The starting design was an 87-residue minibinder modelled against N-formylglutamate amidohydrolase from Cytophagales.

Target sequence: MPESFQDKLDIPDDIISSHWGWDPGAYLIASDIEKANNYPMIFSTYSRLLVDLNRSIGNRQLFSKYINEVDRSTKQEILSNYYFPYRKRIEEFMTRSIGEGSLIIHLSIHTFNTVFNDEVRDFDIGLLYDETRILENKVCYFIRKNLLKADENLKVKYNAPYQGTDDGLTTHFRRHFPPKNYLGIEIEVNNRFFYNGEIPSISSSIISSLRGIEELDLDFDTITKFN

Starting binder sequence: NALERALFKTIFKVEGLNLTKEEIERYRSMLEALLEAFQEIGDEELQEITEDALVGIDYARSHADVADVVDDDDDGAKILVVPSDSN

Co-folded model of the target and the binder:
Amino acid sequence: MPESFQDKLDIPDDIISSHWGWDPGAYLIASDIEKANNYPMIFSTYSRLLVDLNRSIGNRQLFSKYINEVDRSTKQEILSNYYFPYRKRIEEFMTRSIGEGSLIIHLSIHTFNTVFNDEVRDFDIGLLYDETRILENKVCYFIRKNLLKADENLKVKYNAPYQGTDDGLTTHFRRHFPPKNYLGIEIEVNNRFFYNGEIPSISSSIISSLRGIEELDLDFDTITKFN
Amino acid sequence: NALERALFKTIFKVEGLNLTKEEIERYRSMLEALLEAFQEIGDEELQEITEDALVGIDYARSHADVADVVDDDDDGAKILVVPSDSN
């Protein structure tokens, strides 16, 4: 939570530290992947209780209920100083890379609670993607297969606990880039790995599952021609 | 309704990549017209959404031409890792 907004907000400390305020372990997992595989990483250092960087303009959950009563000028300052600059950084990386001829595989790293709103989601990893996009199917199949080779006891699901087409950064970029240039995949990890001190273990499995992903045949025209 | 659909279609364009300065001013004018319409109707939720979109287009105007062109040919896949938040 940026200090410049601390006096303007009245958010209970137990809410700030809860899953409402952040995805525990998501940064640690992303950082482990970056270091092990030398992938670029873009991240933010502030709470989603201020503004949810994973939500689009017009989403009712863009601002948390704890800041909805803050005046409009403060909300606009949050957008101009934190929201738009962050999304612009990611957009510019992707635009530049695609313009240079690269296919982007966006790995959005999230964590989730086993129990949320009386729903029980008792599995380890969700791979969230757009089922209508054949290349995203291929990549998610590759990742799941290799996750289970790394640890056969992992419970890996597709499009759980959420749909890969729900509002979020991957959905946003799918709308703006052709499927031949952009694959949006969310990796949702059960946050019990964070609370149990098991982040290194699950990071290792995820890192192993990504090995060889750059060697996959992801030529959109070749694949759509034979399917 | 038609006005709400026009707003979200314009938001999609405002969130577009590599907007020219001409496109930025055009979309800003469209958002201002929509804001006036929602003010006349009295729809506060759509007014606020439109105001938030105006912040986005004003941000884009202030940061137009920020993209650096790297003249390298890189045909491989690139993986970008983005955590949902850092804490």

All structures and effects on binding described here were computed, and none has been tested by experiment.

The binder sat on the target in two ways. Its first and third helices lay across a largely helical surface, with binder Phe12 against target Arg175 and His176, and binder Glu48, Glu51 and Asp52 forming salt bridges to target Arg72. Its C-terminal strand ran between target strands, making backbone hydrogen bonds along Leu103 to Ile109 on one side and Pro40 to Ser44 on the other. Each mutant was built from, and compared with, the best design so far, called the template.

## Mutant 1: E15K, I49E

Binding was evaluated for E15K with I49E, which hurt it greatly in the prediction. Binder Glu15 had rested on target His172, and binder Ile49 on target Gly58. The mutant could not be placed reliably, so no new contacts explained the loss. The starting design remained the template.

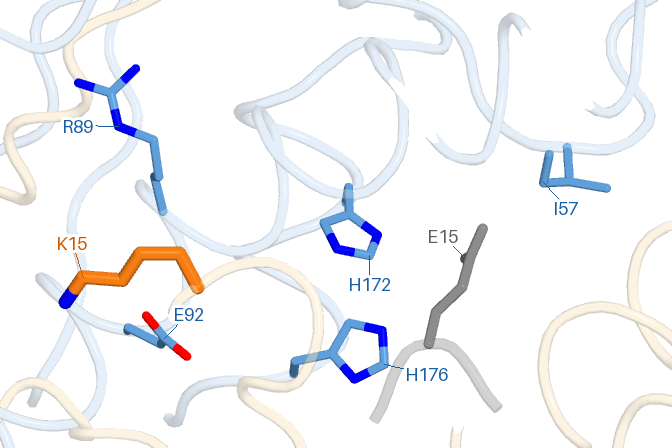
E15K laid onto the earlier pose, with the old side chain gray, the new one orange and target residues, including His172 and His176, blue. In every panel, a dashed line is a polar contact in that particular model; the text goes by what most predictions agree on, which may be fewer bonds.

## Mutant 2: E15M, L17F, D52F

Predicted binding after E15M, L17F and D52F was stronger. In the binder's third helix, Phe52 gave up the aspartate's salt bridge to target Arg72, kept Ile57 and Leu79, and added Phe63, Lys75 and Gln76. Binder Met15 moved from target His172 to Phe84, while binder Phe17 added target Phe173. Greater nonpolar burial probably outweighed the lost salt bridge, although no single change could be credited. This mutant became the template.

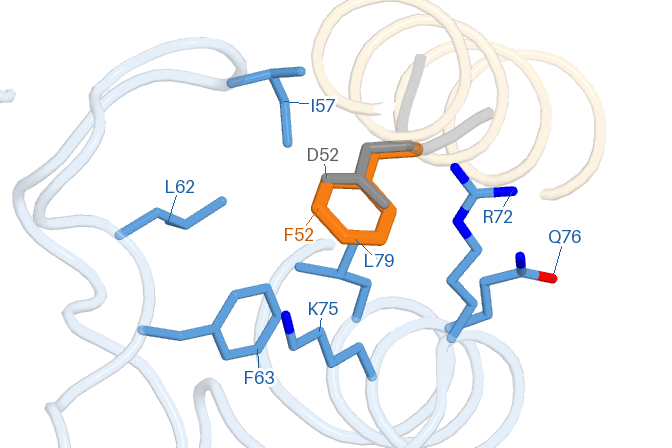
D52F among target Ile57, Phe63, Arg72, Lys75, Gln76 and Leu79.

## Mutant 3: I11V, L80K

Versus the template, I11V with L80K was predicted to bind better. Binder position 11 touched target Ile57 before and after, but the pose shifted. Binder Leu80 had lain against target Ile42, Phe93 and Met94, pairing its backbone with Ile105 and Leu107. Lys80 paired instead with target Leu103 and Ile105, and gained a hydrogen bond to Ser97 and a salt bridge to Glu100. The strand had thus slipped two residues in register, plausibly because lysine's charged tip preferred a polar site. Both changes were carried forward.

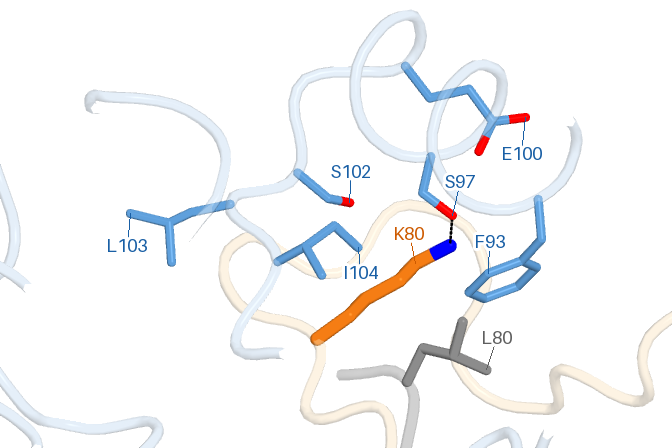
L80K, with the old binder laid onto the new pose, near target Phe93, Ser97, Glu100 and Ile104.

## Mutant 4: I79V, P83L

For I79V with P83L, the computed consequence was a gain in binding. On the binder strand, Val79 kept the isoleucine's contacts with target Ile105 and Glu214. Binder Leu83 retained target Ile33, Glu34, Tyr39 and Met41, reached Leu107, and added a backbone hydrogen bond to Pro40. Proline lacks the amide hydrogen used in strand pairing, so restoring it may have helped. The template took on both changes.

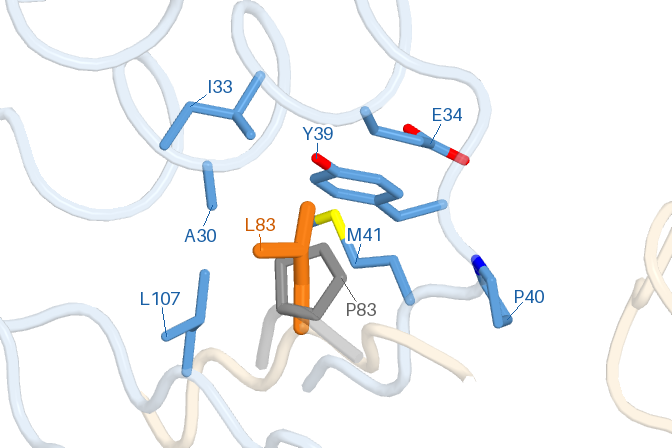
P83L beside target Ile33, Tyr39, Pro40, Met41 and Leu107.

## Mutant 5: G16R, A77K

G16R with A77K left the binder's predicted hold about as it was. Binder Gly16 had only grazed target Glu91 and His176, whereas arginine made a salt bridge to the first and a hydrogen bond to the second. Binder position 77 kept its backbone bond to target Ser102. New polar contacts may do little more than repay the cost of shedding water. Neither change was kept.

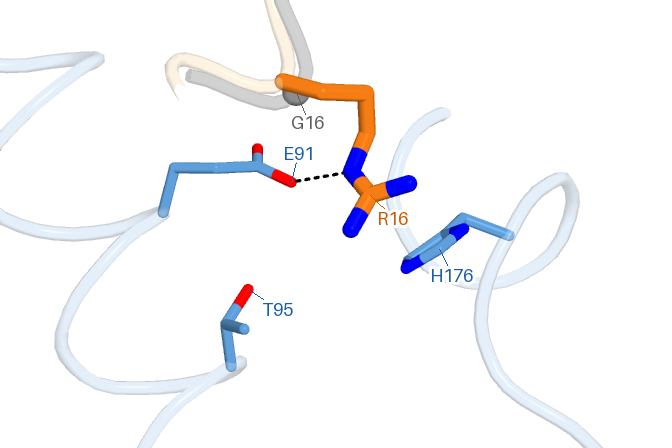
G16R near target Glu91, Thr95 and His176.

## Mutant 6: K78R, V82P

K78R and V82P together hurt predicted binding. Binder Arg78 stayed paired with target Leu103 and added a hydrogen bond to the Glu214 backbone. Binder Pro82 still touched target Phe93, Met94 and Ile104 but lost valine's backbone bond to Ile105, a likely cost of placing proline in a paired strand. The template was unchanged.

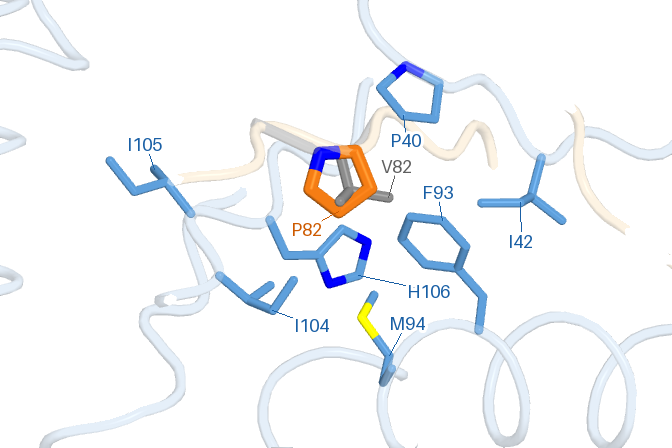
V82P beside target Phe93, Met94, Ile104 and Ile105.

## Mutant 7: G16R, D85V

Modelled binding after G16R and D85V was about the same. Binder Arg16 again bridged to target Glu91. Binder Val85 preserved the strand pairing and extended its contacts from target Tyr27 to Ala26, Ala30, Phe43 and Ile109. However, binder Ser86 lost target Tyr86, and binder Asn87 its bond to target Val51, perhaps offsetting the added burial. The changes were dropped.

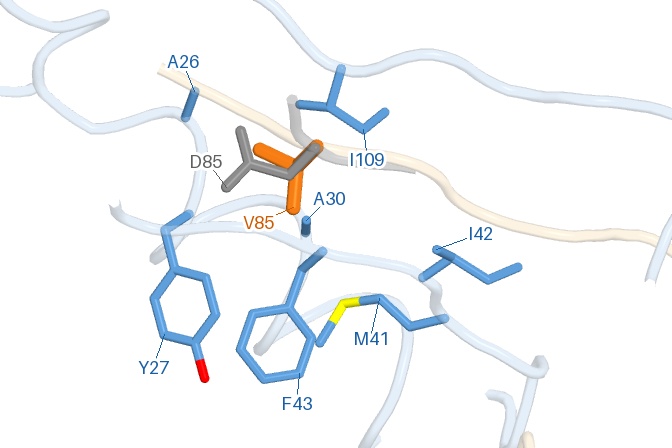
D85V among target Ala26, Tyr27, Ala30, Phe43 and Ile109.

## Mutant 8: F17Y, V82I

Compared with the template, F17Y with V82I was predicted to bind far worse. In the binder loop, Phe17 had lain on target Phe84, Arg87, Lys88 and Glu91; tyrosine kept only Glu91 of these and moved toward Thr95 and His176. Nearby, binder Met15 lost target Tyr83 and Arg87. Binder Ile82 stayed paired but traded target Ile104 for Pro40, Ile42 and His106. Either enlargement could have disturbed the fit, and neither was kept.

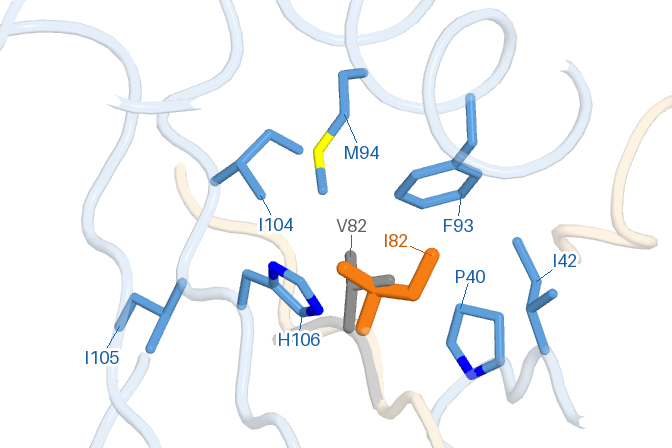
V82I among target Pro40, Ile42, Phe93, Met94 and His106.

## Mutant 9: E45L, E48R, D68N

The computed consequence of E45L, E48R and D68N was a large loss of binding. Binder Glu45 and Glu48 had formed salt bridges to target Arg60 and Lys75, and binder Asp68 had touched target Arg89. No dependable pose emerged, so it was only an inference that this basic surface disfavored losing acids and gaining an arginine. The template stood.

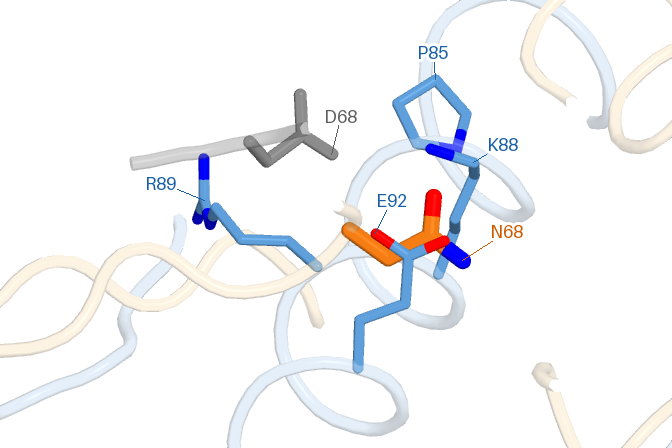
D68N laid onto the earlier pose, near target Lys88, Arg89 and Glu92.

## Mutant 10: F12R, D85N

F12R with D85N loosened the predicted hold. Binder Phe12 had rested against target Arg175 and His176; arginine lost that packing and brought a like charge near Arg175. Binder Asn85 stayed paired and added a hydrogen bond to the target Ile109 backbone. Repulsion at position 12 seemed the likelier cause, though it was not isolated. Both changes were discarded.

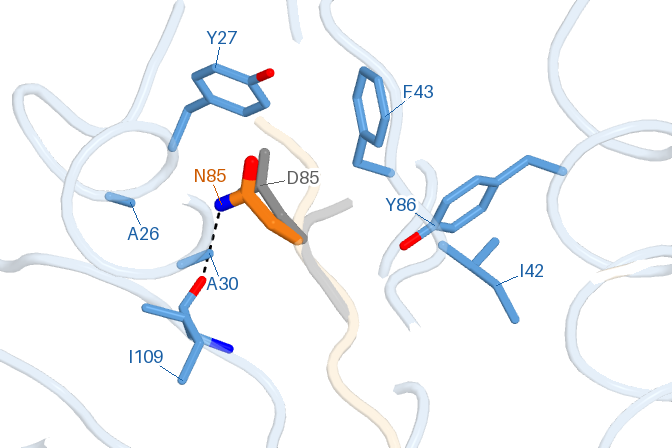
D85N near target Tyr27, Ala30, Ile42 and Ile109.

## Mutant 11: Q47S, K80M, D85E

Binding was modelled for Q47S, K80M and D85E, which hurt it severely. Binder position 47 hardly reached the target either way. The pose shifted, and binder Met80 abandoned target Ser97 for the starting register, paired with Ile105 and Leu107. Binder Glu85 lost its pairing with target Ile42 and Ser44, and bridged to Arg48 close to the acidic Asp23 and Asp52. A nonpolar residue 80 may have pulled the strand back. The template was retained.

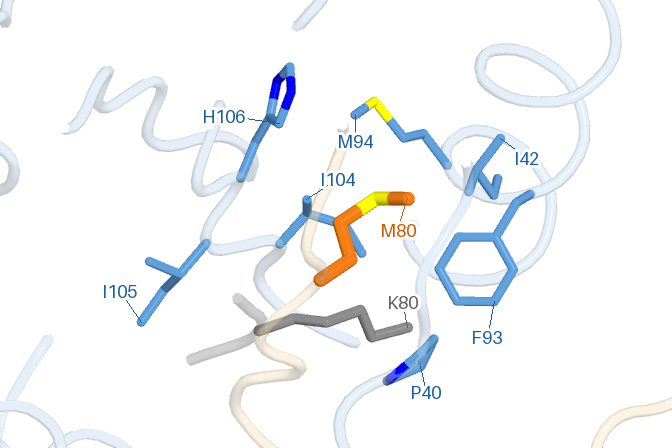
K80M, with the old binder laid onto the new pose, near target Ile42, Phe93, Met94 and Ile104.

## Mutant 12: L83I, N87D

Expected binding after L83I and N87D was essentially unchanged. Binder Ile83 kept its backbone bonds, gaining target Ala30 while losing Glu34 and Leu107. At the binder's terminus, Asp87 exchanged hydrogen bonds to target Tyr46 and Val51 for a salt bridge to Arg48, but sat near the like charge of Asp23. These trades apparently balanced, and neither change was adopted.

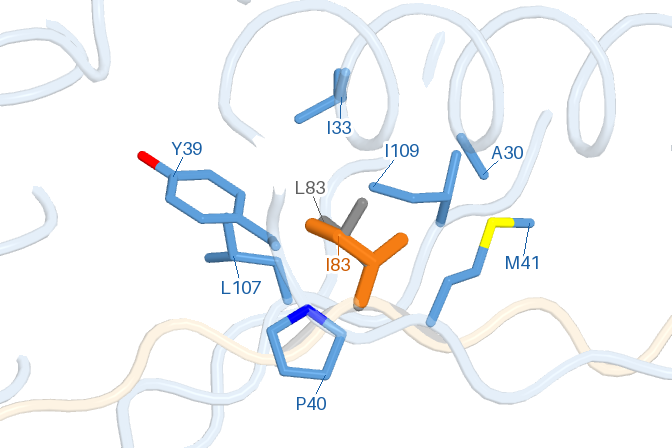
L83I among target Ala30, Ile33, Tyr39 and Met41.

## Mutant 13: E44I, L83I

E44I with L83I was predicted to bind about as well as the template. Binder residue 44 bonded to target Arg72 through its backbone, which isoleucine could also do. Binder Ile83 again exchanged target Glu34 for Ala30, this time keeping Leu107, suggesting that either aliphatic residue fitted. The template stayed.

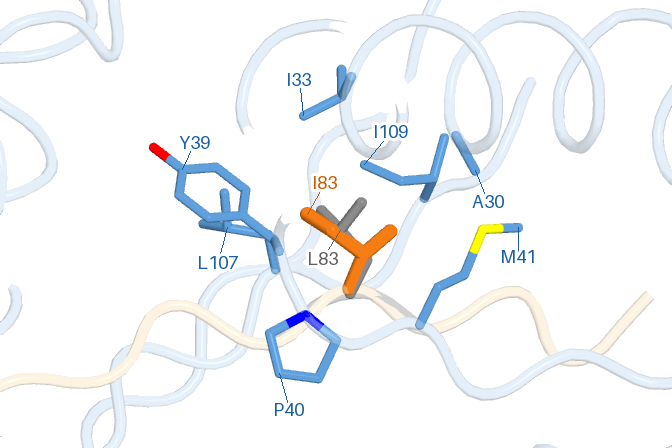
L83I beside target Ala30, Ile33, Met41 and Leu107.

## Mutant 14: F52L, V82Y

F52L with V82Y brought a large loss in computed binding. Binder Leu52 kept target Lys75, Gln76 and Leu79 but no longer reached Ile57 and Phe63. Binder Tyr82 left target Ile104 and spread onto Pro40, Ile42, Ile90 and His106. One site may have been underfilled and the other crowded, but their effects could not be separated. Neither change was carried forward.

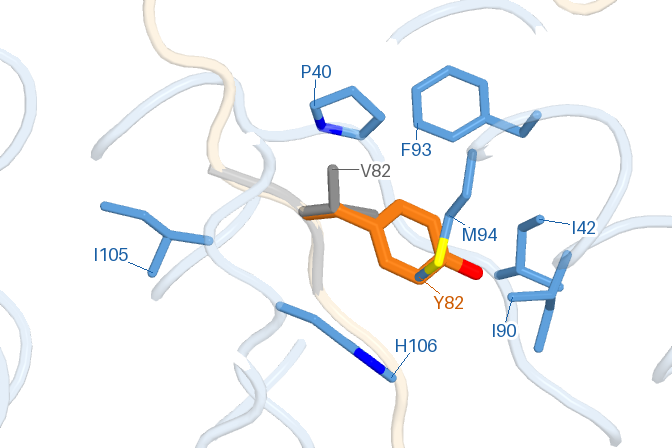
V82Y among target Pro40, Ile42, Ile90, Phe93, Met94 and His106.

## Mutant 15: I49K, V55A, K80L

I49K, V55A and K80L left the predicted hold much looser. Binder Lys49 still touched target Gly58, and binder Ala55 still met target Gln76 and Phe84. The pose shifted, however, as binder Leu80 lost target Ser97 and returned to pairing with Ile105 and Leu107. The resemblance to methionine pointed to the register, although the helix changes may have contributed. The template remained.

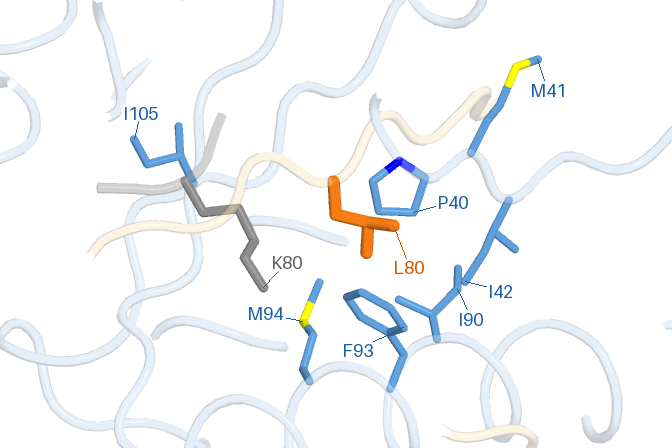
K80L, with the old binder laid onto the new pose, near target Pro40, Ile42, Phe93 and Met94.

## Mutant 16: E45D, Q47M, K80E

Evaluated together, E45D, Q47M and K80E greatly hurt predicted binding. The shorter binder Asp45 lost the salt bridge to target Arg60, while binder position 47 remained peripheral. Binder Glu80 kept both the register and the hydrogen bond to target Ser97, so these alone were not enough. The lost bridge, or an acid in the vicinity of target Glu100, might have been responsible. All three changes were dropped.

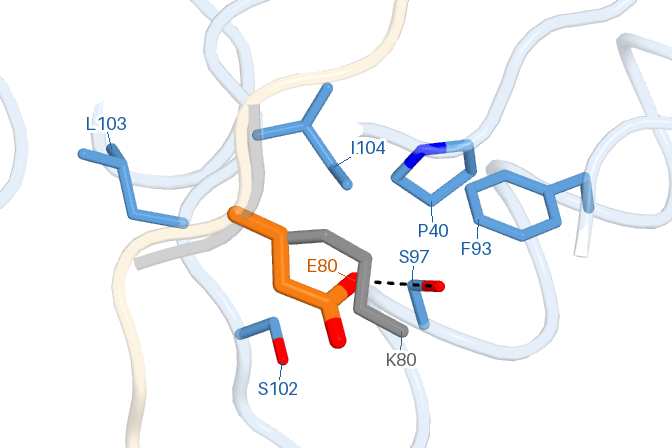
K80E near target Pro40, Phe93, Ser97 and Ile104.

## Mutant 17: V70L, D71K

After V70L and D71K, modelled binding was much the same. In the binder loop preceding the strand, Leu70 kept target Ile42 and Phe93 but lost Arg89, which formed a salt bridge with binder Asp68. Binder position 71 only brushed target Pro40 with either charge. The loop seemed tolerant here, and the template was kept.

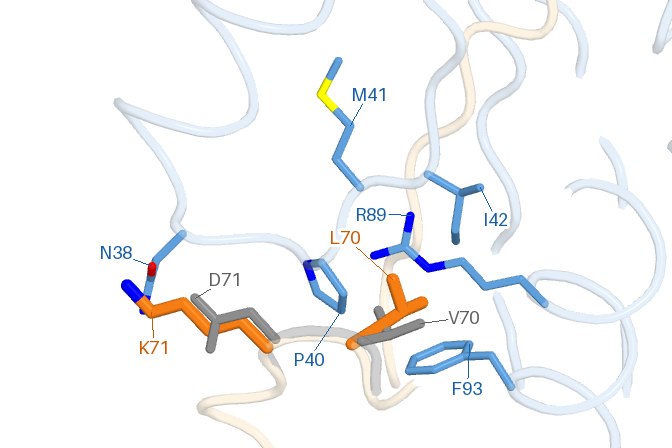
V70L and D71K near target Pro40, Ile42, Arg89 and Phe93.

## Mutant 18: M15L, E48Q

Versus the template, M15L with E48Q was expected to bind worse. Binder Leu15 kept target Phe84 and gained Ile57, but lost methionine's contacts with Tyr83 and Arg87. Binder Gln48 replaced the salt bridge to target Lys75 with a hydrogen bond. Shorter reach, lost charge or both could explain the decline, and the changes were not kept.

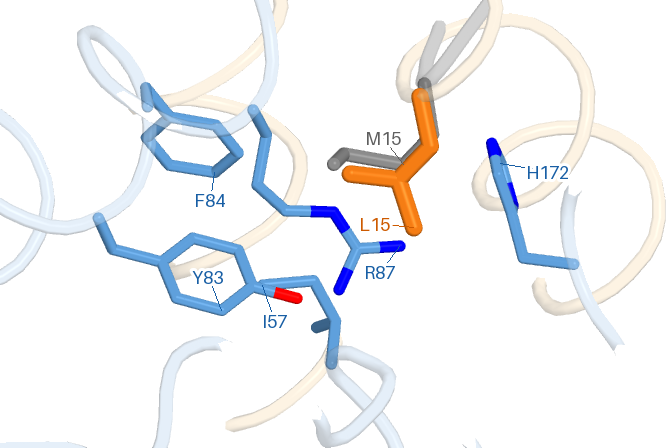
M15L among target Ile57, Tyr83, Phe84 and Arg87.

## The resulting design

The best design was mutant 4, which carried I11V, E15M, L17F, D52F, I79V, L80K and P83L. Its interface was modelled with confidence, and it was predicted to bind far better than the start.

Final binder sequence: NALERALFKTVFKVMGFNLTKEEIERYRSMLEALLEAFQEIGDEELQEITEFALVGIDYARSHADVADVVDDDDDGAKVKVVLSDSN

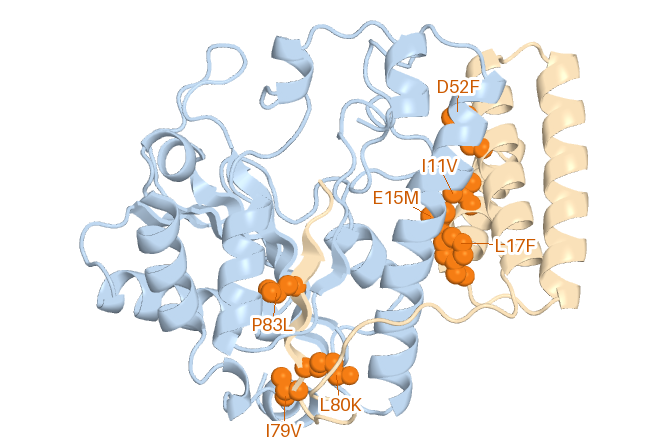
The whole final complex, with the target pale blue, the binder pale orange and side chains that differ from the start as orange spheres.

The predictions favored a binder strand paired on both sides in the shifted register. That meant lysine at binder position 80, reaching target Ser97; a compact valine at 82, against target Phe93, Met94 and Ile104; and leucine or isoleucine at 83, against target Ile33, Tyr39 and Met41. Proline at 82 or 83, bulkier residues at 82, and nonpolar or acidic residues at 80 all accompanied weaker predicted binding.

On the helical face, the predictions favored large nonpolar binder side chains: Phe12 against target Arg175 and His176, Met15 and Phe17 around target Phe84 and Arg87, and Phe52 spanning target Ile57, Phe63 and Leu79. They also favored glutamates at binder positions 45 and 48, opposite target Arg60 and Lys75. Because changes came in groups, these preferences remained inferences. Extra polar contacts at the rim brought no clear predicted gain, and the things to avoid on this face were positive charge opposite the target's basic residues, shortened or neutralized glutamates, and replacements that gave up established nonpolar contacts.